Designing a minibinder against a Synechococcus prophage regulatory protein

A glycine lies midway along a helix of the target, a prophage CP4-57 regulatory family protein from unclassified Synechococcus, leaving a dip among larger side chains. That helix and a nearby loop form the site for an 89-residue minibinder.

The target sequence, possibly one domain of the protein: MLKTSQAAPLIGISQGHLKRQMDSKGGPLRHGHHYFLGPTKNSPILWDVEAVRAEFDRLGMLHRKGEQLLNDIHNAS

The starting binder: SKELVVDLRKAKSKSEALRMLREARERVKDSPKAVKIIDLALEIVRRADVPVRDIGYIVYVALRKALSDEEKRKYVDVTPNGKIIIFIN

A model of the two together, with the target as the first chain:
Amino acid sequence: MLKTSQAAPLIGISQGHLKRQMDSKGGPLRHGHHYFLGPTKNSPILWDVEAVRAEFDRLGMLHRKGEQLLNDIHNAS
Amino acid sequence: SKELVVDLRKAKSKSEALRMLREARERVKDSPKAVKIIDLALEIVRRADVPVRDIGYIVYVALRKALSDEEKRKYVDVTPNGKIIIFIN
Repeated sequence: MLKTSQAAPLIGISQGHLKRQMDSKGGPLRHGHHYFLGPTKNSPILWDVEAVRAEFDRLGMLHRKGEQLLNDIHNAS
Repeated sequence: SKELVVDLRKAKSKSEALRMLREARERVKDSPKAVKIIDLALEIVRRADVPVRDIGYIVYVALRKALSDEEKRKYVDVTPNGKIIIFIN
């Protein structure tokens, strides 16, 4: 597992963007699965880069489904 | 003013997700705009053919596309983890 500064380039996004993906910030990544916190507020956030990449790929497919559902609802009216 | 949060990640079934949204709908029944947005979320959940853990993300994608910036600021916002944030007086 890697610190935010090391993980973000490997995922291909900015550090701020990666942090906003945490569920504590309303994002889709889950504490204890994709990222891990240390015992203090000063502990680095540790990221499982492989788990994050897999989740973003999966969410990409779900994104298409969500857009299609909205289009279907609008077209049915 | 306060916020009402419907956290769709906590739903263990589609039926529970619908119940949570219907309960929120009742609590904001005096706000036609909030009710309209919740009714859209209900229809998205009814139509979603995905595992229950993914219902929240599907609702997020659809609502984010459907809502204007004003609606998100004044009535109902949504997060990628499936929290629906409903603003009340």

All structures and binding outcomes here are computed predictions, not measurements. Every change is made in the binder, and each mutant is compared with the parent sequence, the best design so far, which only a better mutant replaces.

Suppose we need binding at least as good as the parent sequence's. Does Lys65Arg clear that bar? Yes, it is predicted to match it. On the binder's third helix, arginine keeps lysine's contact with target Leu70 and adds a salt bridge to target Glu67. The bridge brings no clear gain, perhaps because water competes for both charges, and lysine stays.

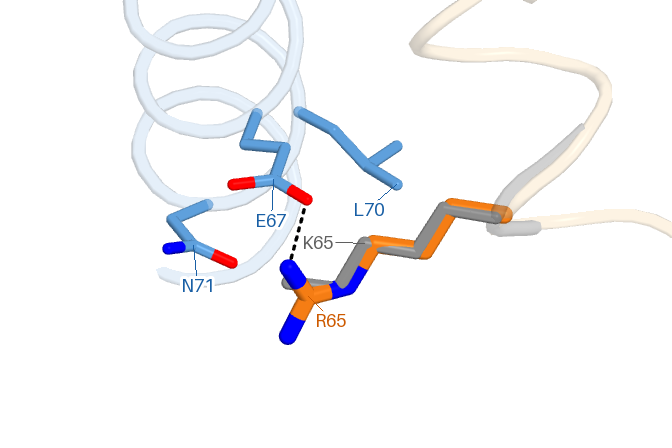
Lys65Arg near target Glu67, Leu70 and Asn71, with the old side chain gray, the new one orange and target residues blue. Here and below, any dashes link polar atoms that lie close in one sampled model; only those that persist from model to model count as bonds in the text.

Is Leu40Arg/Ile58Tyr worse at binding than the parent sequence? Yes, it is predicted to be far worse. Binder Leu40, on the second helix, rests against target Leu70 and Ile73, while binder Ile58, on the third, covers target Leu62, Lys65 and the central glycine, Gly66. The mutant cannot be placed reliably on the target. A charge on a greasy patch or a ring in a tight space could each be responsible.

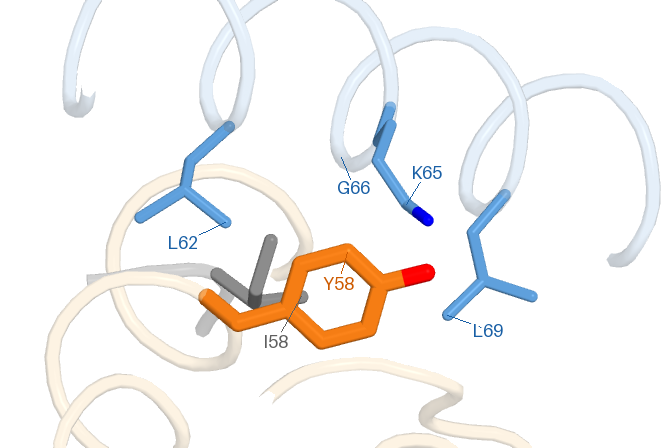
Ile58Tyr with target Leu62, Lys65, Gly66 and Leu69.

Is Ala34Leu/Tyr57Phe an improvement or a regression? A predicted improvement, and both changes are carried forward. Binder position 34, on the second helix, makes no lasting target contact with either side chain. On the third helix, phenylalanine meets target Leu59, Leu62 and His63 just as tyrosine does. Shedding the hydroxyl may suit this largely nonpolar patch, but neither change can be credited alone.

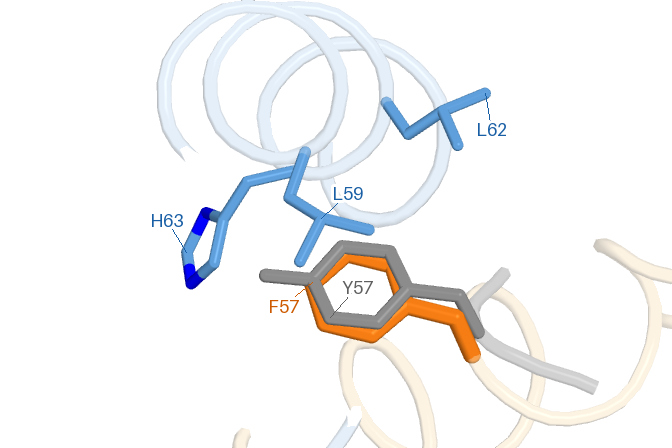
Tyr57Phe with target Leu59, Leu62 and His63.

Does Leu40Tyr/Phe57Tyr at least equal the new parent sequence? No, its predicted binding falls short. Binder Tyr40 still covers target Leu70 and Ile73 and adds a hydrogen bond to target His74, while binder Tyr57 keeps phenylalanine's partners. The contacts do not explain the loss, though the returning hydroxyl at 57 may be costly to bury.

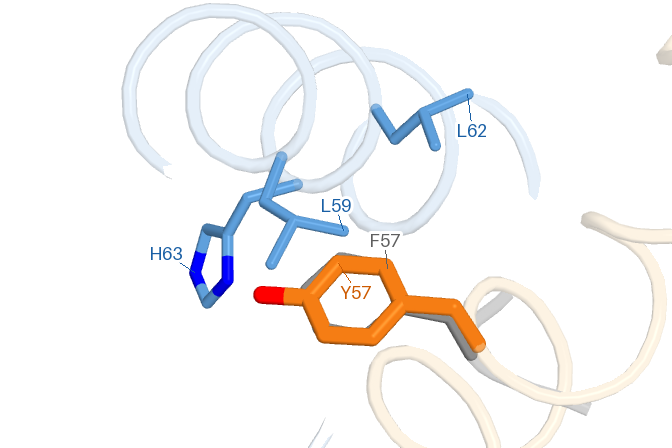
Phe57Tyr with target Leu59, Leu62 and His63.

Does Phe57Val/Lys65Met bind less well than the parent sequence? Yes, far less well in the prediction. Valine reaches target Leu59 and Leu62 but loses His63, whereas methionine preserves lysine's contacts with target Glu67 and Leu70. Binder Asn81 also loses its hydrogen bond to the backbone of target Asp23. The missing ring is a plausible cause, though it is not tested alone.

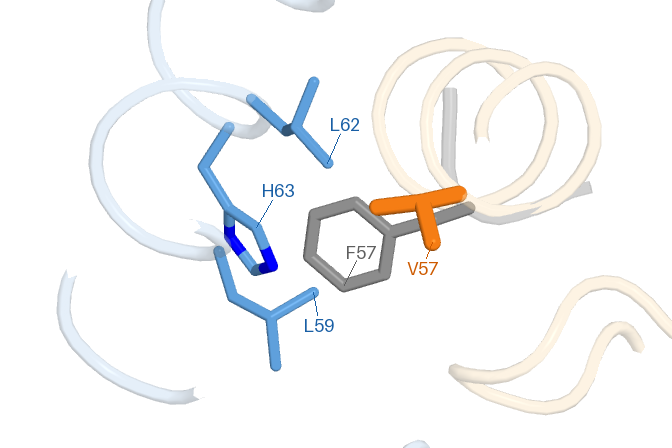
Phe57Val with target Leu59, Leu62 and His63.

Is Arg53Glu a step forward or back? Neither; predicted binding is on par, and the parent sequence stands. Binder Arg53, on the third helix, sits near the like charges of target Arg30 and Arg58. Glutamate should relieve that repulsion, but it finds no stable partner.

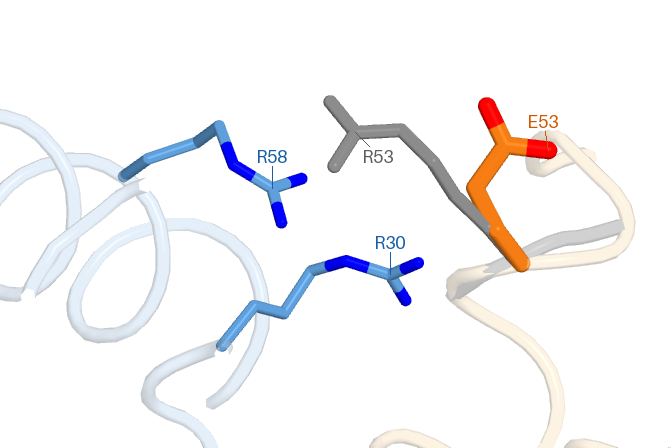
Arg53Glu with target Arg30 and Arg58.

Does Asp54Gln/Ala62Val hold the parent sequence's level? No, it is predicted to fall far short. Both positions lie on the binder's third helix. Glutamine touches target Arg58 and Leu62 but gives up aspartate's salt bridge to that arginine. Valine presses on target Gly66 and Leu70, which alanine only grazes. Lost charge pairing, crowding or both could account for the drop.

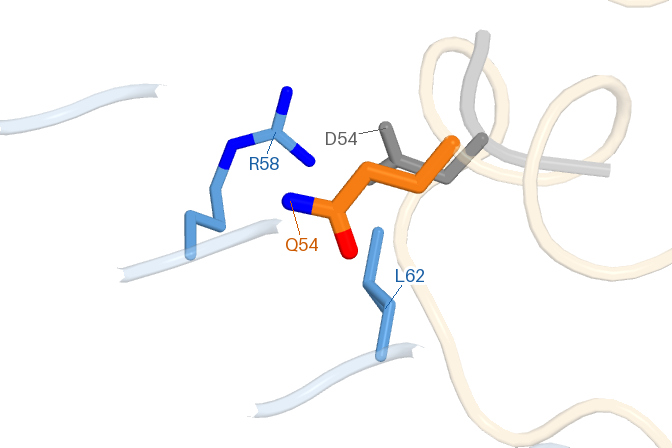
Asp54Gln with target Arg58 and Leu62.

Is Thr79Tyr worse than the parent sequence? No, it is predicted to bind better, and it is kept. On the binder's second strand, either side chain lies against target Gly26. With tyrosine, binder Pro80 gains contact with target Pro28, and binder Asn81 settles against target Asp23. The benefit may therefore come from seating the neighboring binder loop more snugly.

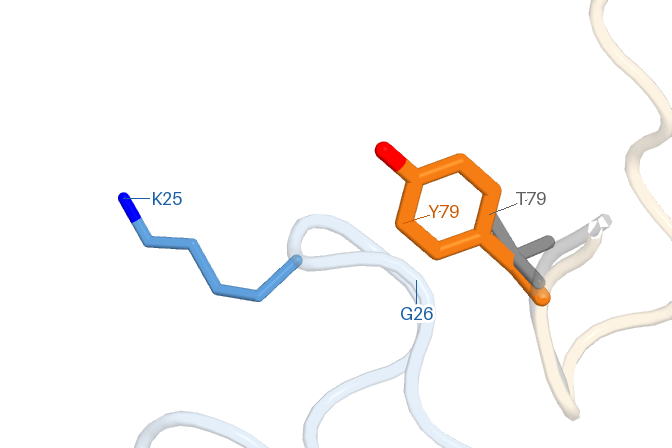
Thr79Tyr with target Lys25 and Gly26.

Does Arg47Met improve binding or weaken it? Neither, by the prediction, so arginine stays. From the binder's second helix, arginine leans on target Ile73, and methionine reaches target Leu69 as well. The wider nonpolar contact apparently adds little at this end of the site.

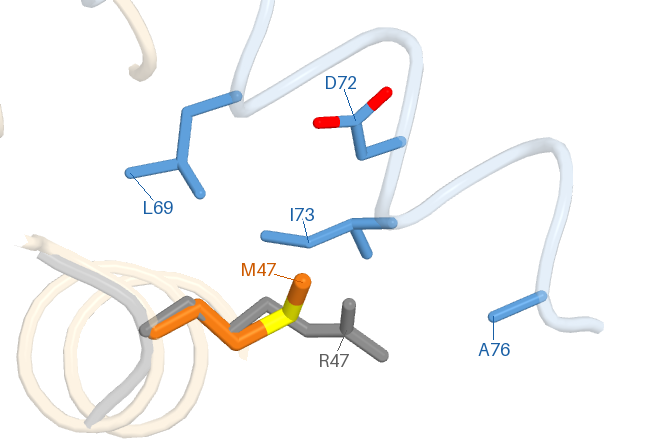
Arg47Met with target Leu69, Asp72, Ile73 and Ala76.

Is Arg9His/Lys65Ser at least as good as the parent sequence? No, its computed binding is weaker. Binder Arg9, in a loop, forms a salt bridge with target Asp23 and touches target Arg30, and histidine keeps neither contact. Serine only brushes target Leu70, where lysine lies along both Glu67 and Leu70. Either loss of reach could matter.

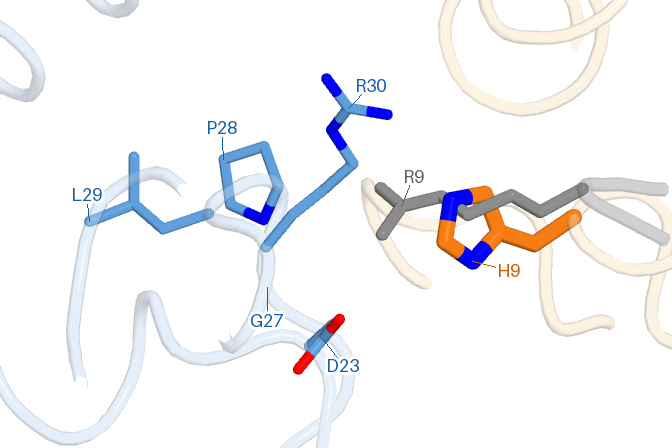
Arg9His with target Asp23, Pro28 and Arg30.

Is Phe57Met/Tyr79Gln a poorer binder than the parent sequence? Yes, it is predicted to be much poorer. Glutamine retains the contact with target Gly26. Methionine, like valine before it, holds target Leu59 and Leu62 but misses His63. The repetition suggests that a ring spanning all three matters, although both mutants carry a second change.

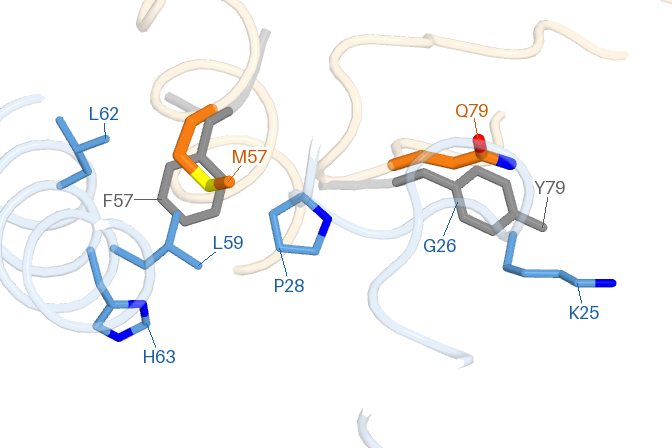
Phe57Met/Tyr79Gln with target Gly26, Leu59, Leu62 and His63.

Is Arg53Glu/Tyr79Glu a gain or a loss? Neither; it is modelled as comparable and is not kept. Binder Glu53 trades arginine's like-charge neighbors for a backbone hydrogen bond with target Arg30, and binder Glu79 still lies on target Gly26. Position 79 thus seems able to do without a ring, at least alongside Glu53.

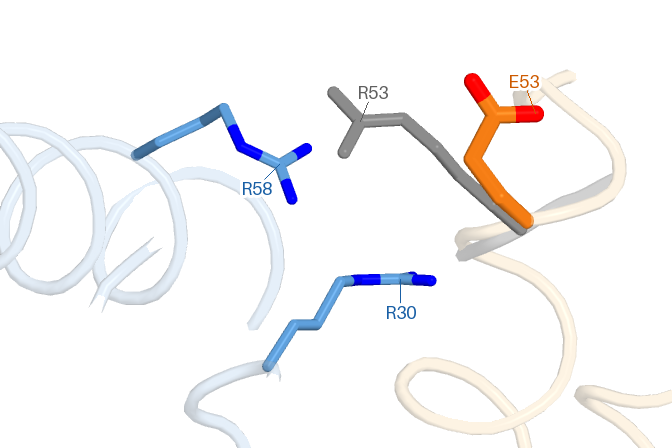
Arg53Glu with target Arg30 and Arg58.

Does Arg47Glu/Arg53Glu meet the bar set by the parent sequence? Yes, it is predicted to match it, so the parent sequence stays. Binder Glu53 again makes the backbone hydrogen bond with target Arg30. Binder Glu47 only skims target Leu69 and Ile73, and binder Leu40 loses that isoleucine. Either these contacts count for little or the two changes offset each other.

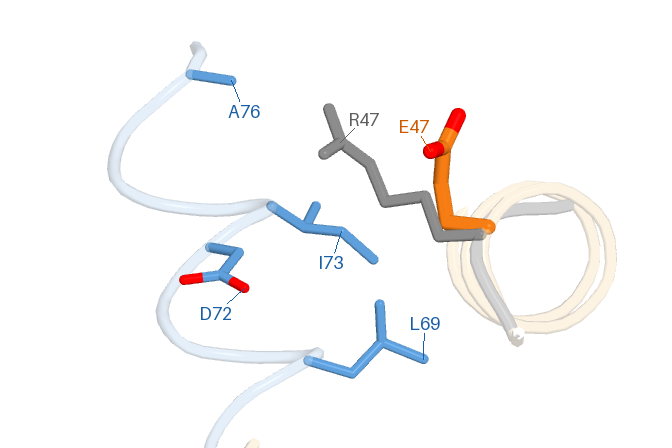
Arg47Glu with target Leu69, Asp72, Ile73 and Ala76.

Is Phe57Trp/Ala62Tyr worse at binding? Yes, far worse in the prediction. Binder Phe57 already spans target Leu59, Leu62 and His63, and binder Ala62 sits just within reach of target Gly66 and Leu70. With both enlarged, no trustworthy arrangement of the complex emerges. The added bulk may hold the helices apart.

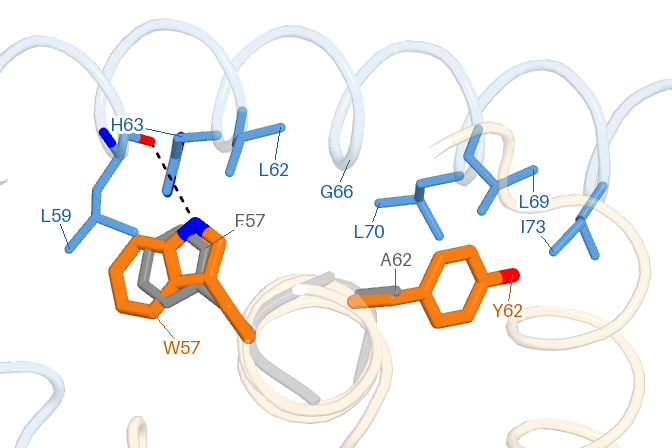
Phe57Trp/Ala62Tyr with target Leu59, Leu62, His63, Gly66 and Leu70.

Is Val61Leu/Ala62Leu an improvement or a regression? A large predicted regression. Binder Val61, on the third helix, touches target His63 and Gly66, but leucine there keeps only His63. Leucine at binder position 62 gains firm contact with target Gly66, Leu69 and Leu70, while binder Leu40 loses target Ile73 and binder Val50 and Ile58 lose target Lys65. Filling one spot seems to pry others open.

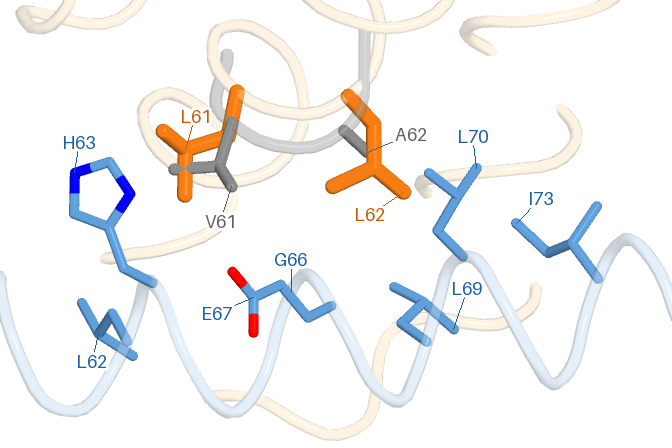
Val61Leu/Ala62Leu with target His63, Gly66, Leu69 and Leu70.

Does Pro80Val/Asn81Lys keep up with the parent sequence? No, its predicted binding falls far behind. In this binder loop, Pro80 rests on target Gly27 and Pro28, and Asn81 hydrogen-bonds to the backbones of target Asp23 and Gly26. Their replacements hardly reach the target loop. Binder Arg9 also loses its salt bridge and binder Tyr79 its contact, so proline's stiffness and asparagine's bonds may organize the whole region.

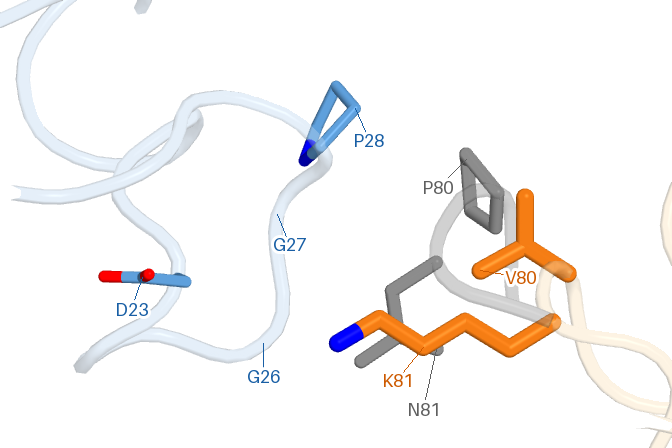
Pro80Val/Asn81Lys with target Asp23, Gly26, Gly27 and Pro28.

Is Arg9Thr/Ala66Trp weaker than the parent sequence? Yes, it is predicted to be weaker. Threonine loses the salt bridge to target Asp23. Tryptophan, on the third helix, touches target Leu70 as alanine does, and binder Lys65 gains a bridge to target Glu67. Both mutants lacking Arg9 fare worse, which points to its value without isolating it.

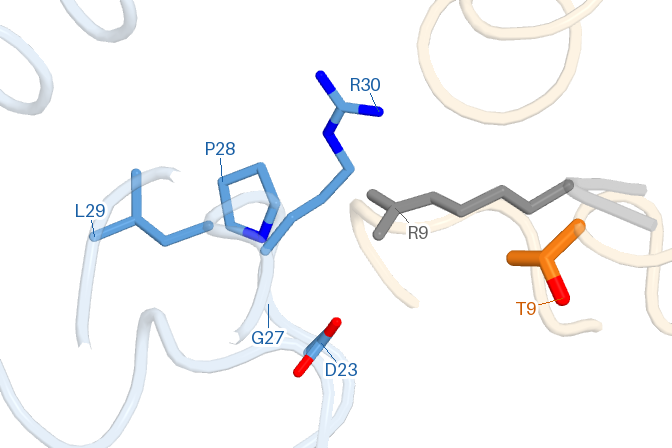
Arg9Thr with target Asp23, Pro28 and Arg30.

Does Asp7Gly/Lys14Arg help or hurt? Neither; expected binding is about the same, and the changes are dropped. These positions, on the binder's first strand and first helix, have no persistent target contact before or after, which probably explains the tolerance.

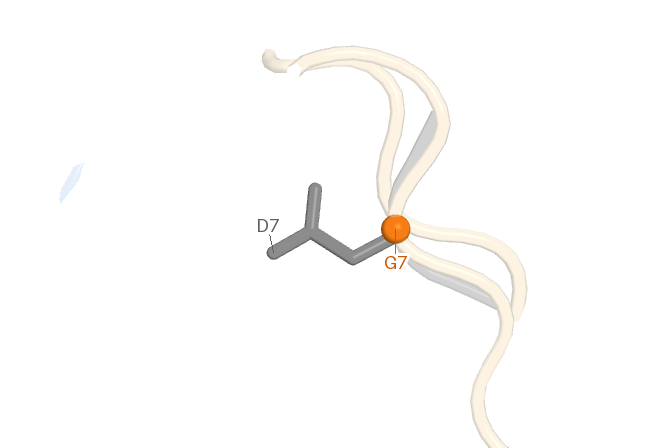
Asp7Gly, with no target residue near enough to draw.

Does Asp7Arg/Arg53Glu clear the bar of the parent sequence? Yes, it is predicted to surpass it, and both changes are kept. Binder position 7 still has no regular target partner. Binder Glu53 only brushes target Arg30, but it removes a positive charge from beside target Arg30 and Arg58. Since Arg53Glu ties in its earlier appearances, Arg7 or the combination may matter, in a way the contacts do not reveal.

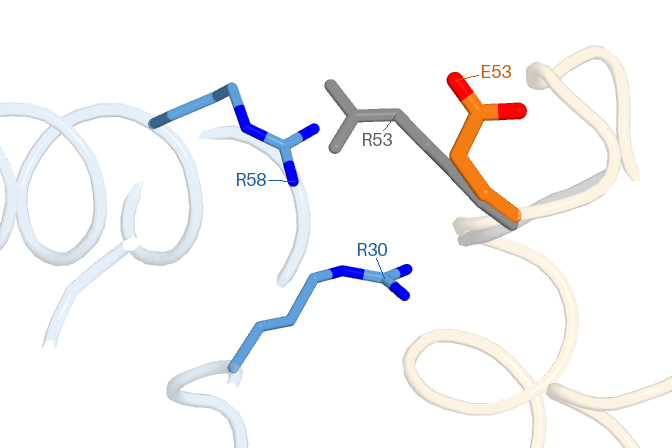
Arg53Glu with target Arg30 and Arg58.

This mutant is the best design overall. It carries Asp7Arg/Ala34Leu/Arg53Glu/Tyr57Phe/Thr79Tyr and is predicted to bind far better than the start, with a confidently modelled interface.

Its sequence: SKELVVRLRKAKSKSEALRMLREARERVKDSPKLVKIIDLALEIVRRADVPVEDIGFIVYVALRKALSDEEKRKYVDVYPNGKIIIFIN

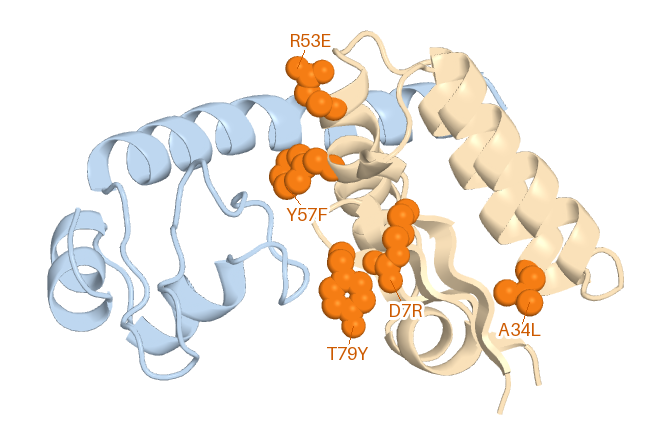
The final complex, with the target pale blue, the binder pale orange and side chains that differ from the start as orange spheres.

What, then, does this target want? Along its helix, the predictions favor a close, mostly nonpolar fit: binder Phe57 across target Leu59, Leu62 and His63, binder Ile58 and Val61 over target Gly66, a small alanine at binder position 62, and binder Leu40 on target Leu70 and Ile73. At the target loop they favor binder Pro80 and Asn81, with tyrosine preferred to threonine at 79. The best designs also keep the salt bridges from binder Asp54 to target Arg58 and from binder Arg9 to target Asp23.

Binder position 47 is tolerant, position 65 accepts lysine or arginine, and glutamate at 53 comes out ahead only together with Arg7. Mostly on the evidence of paired changes, the predictions disfavor extra bulk opposite target Gly66, replacing the phenyl ring at binder position 57, giving up either salt bridge, and disturbing the binder's proline and asparagine at the target loop.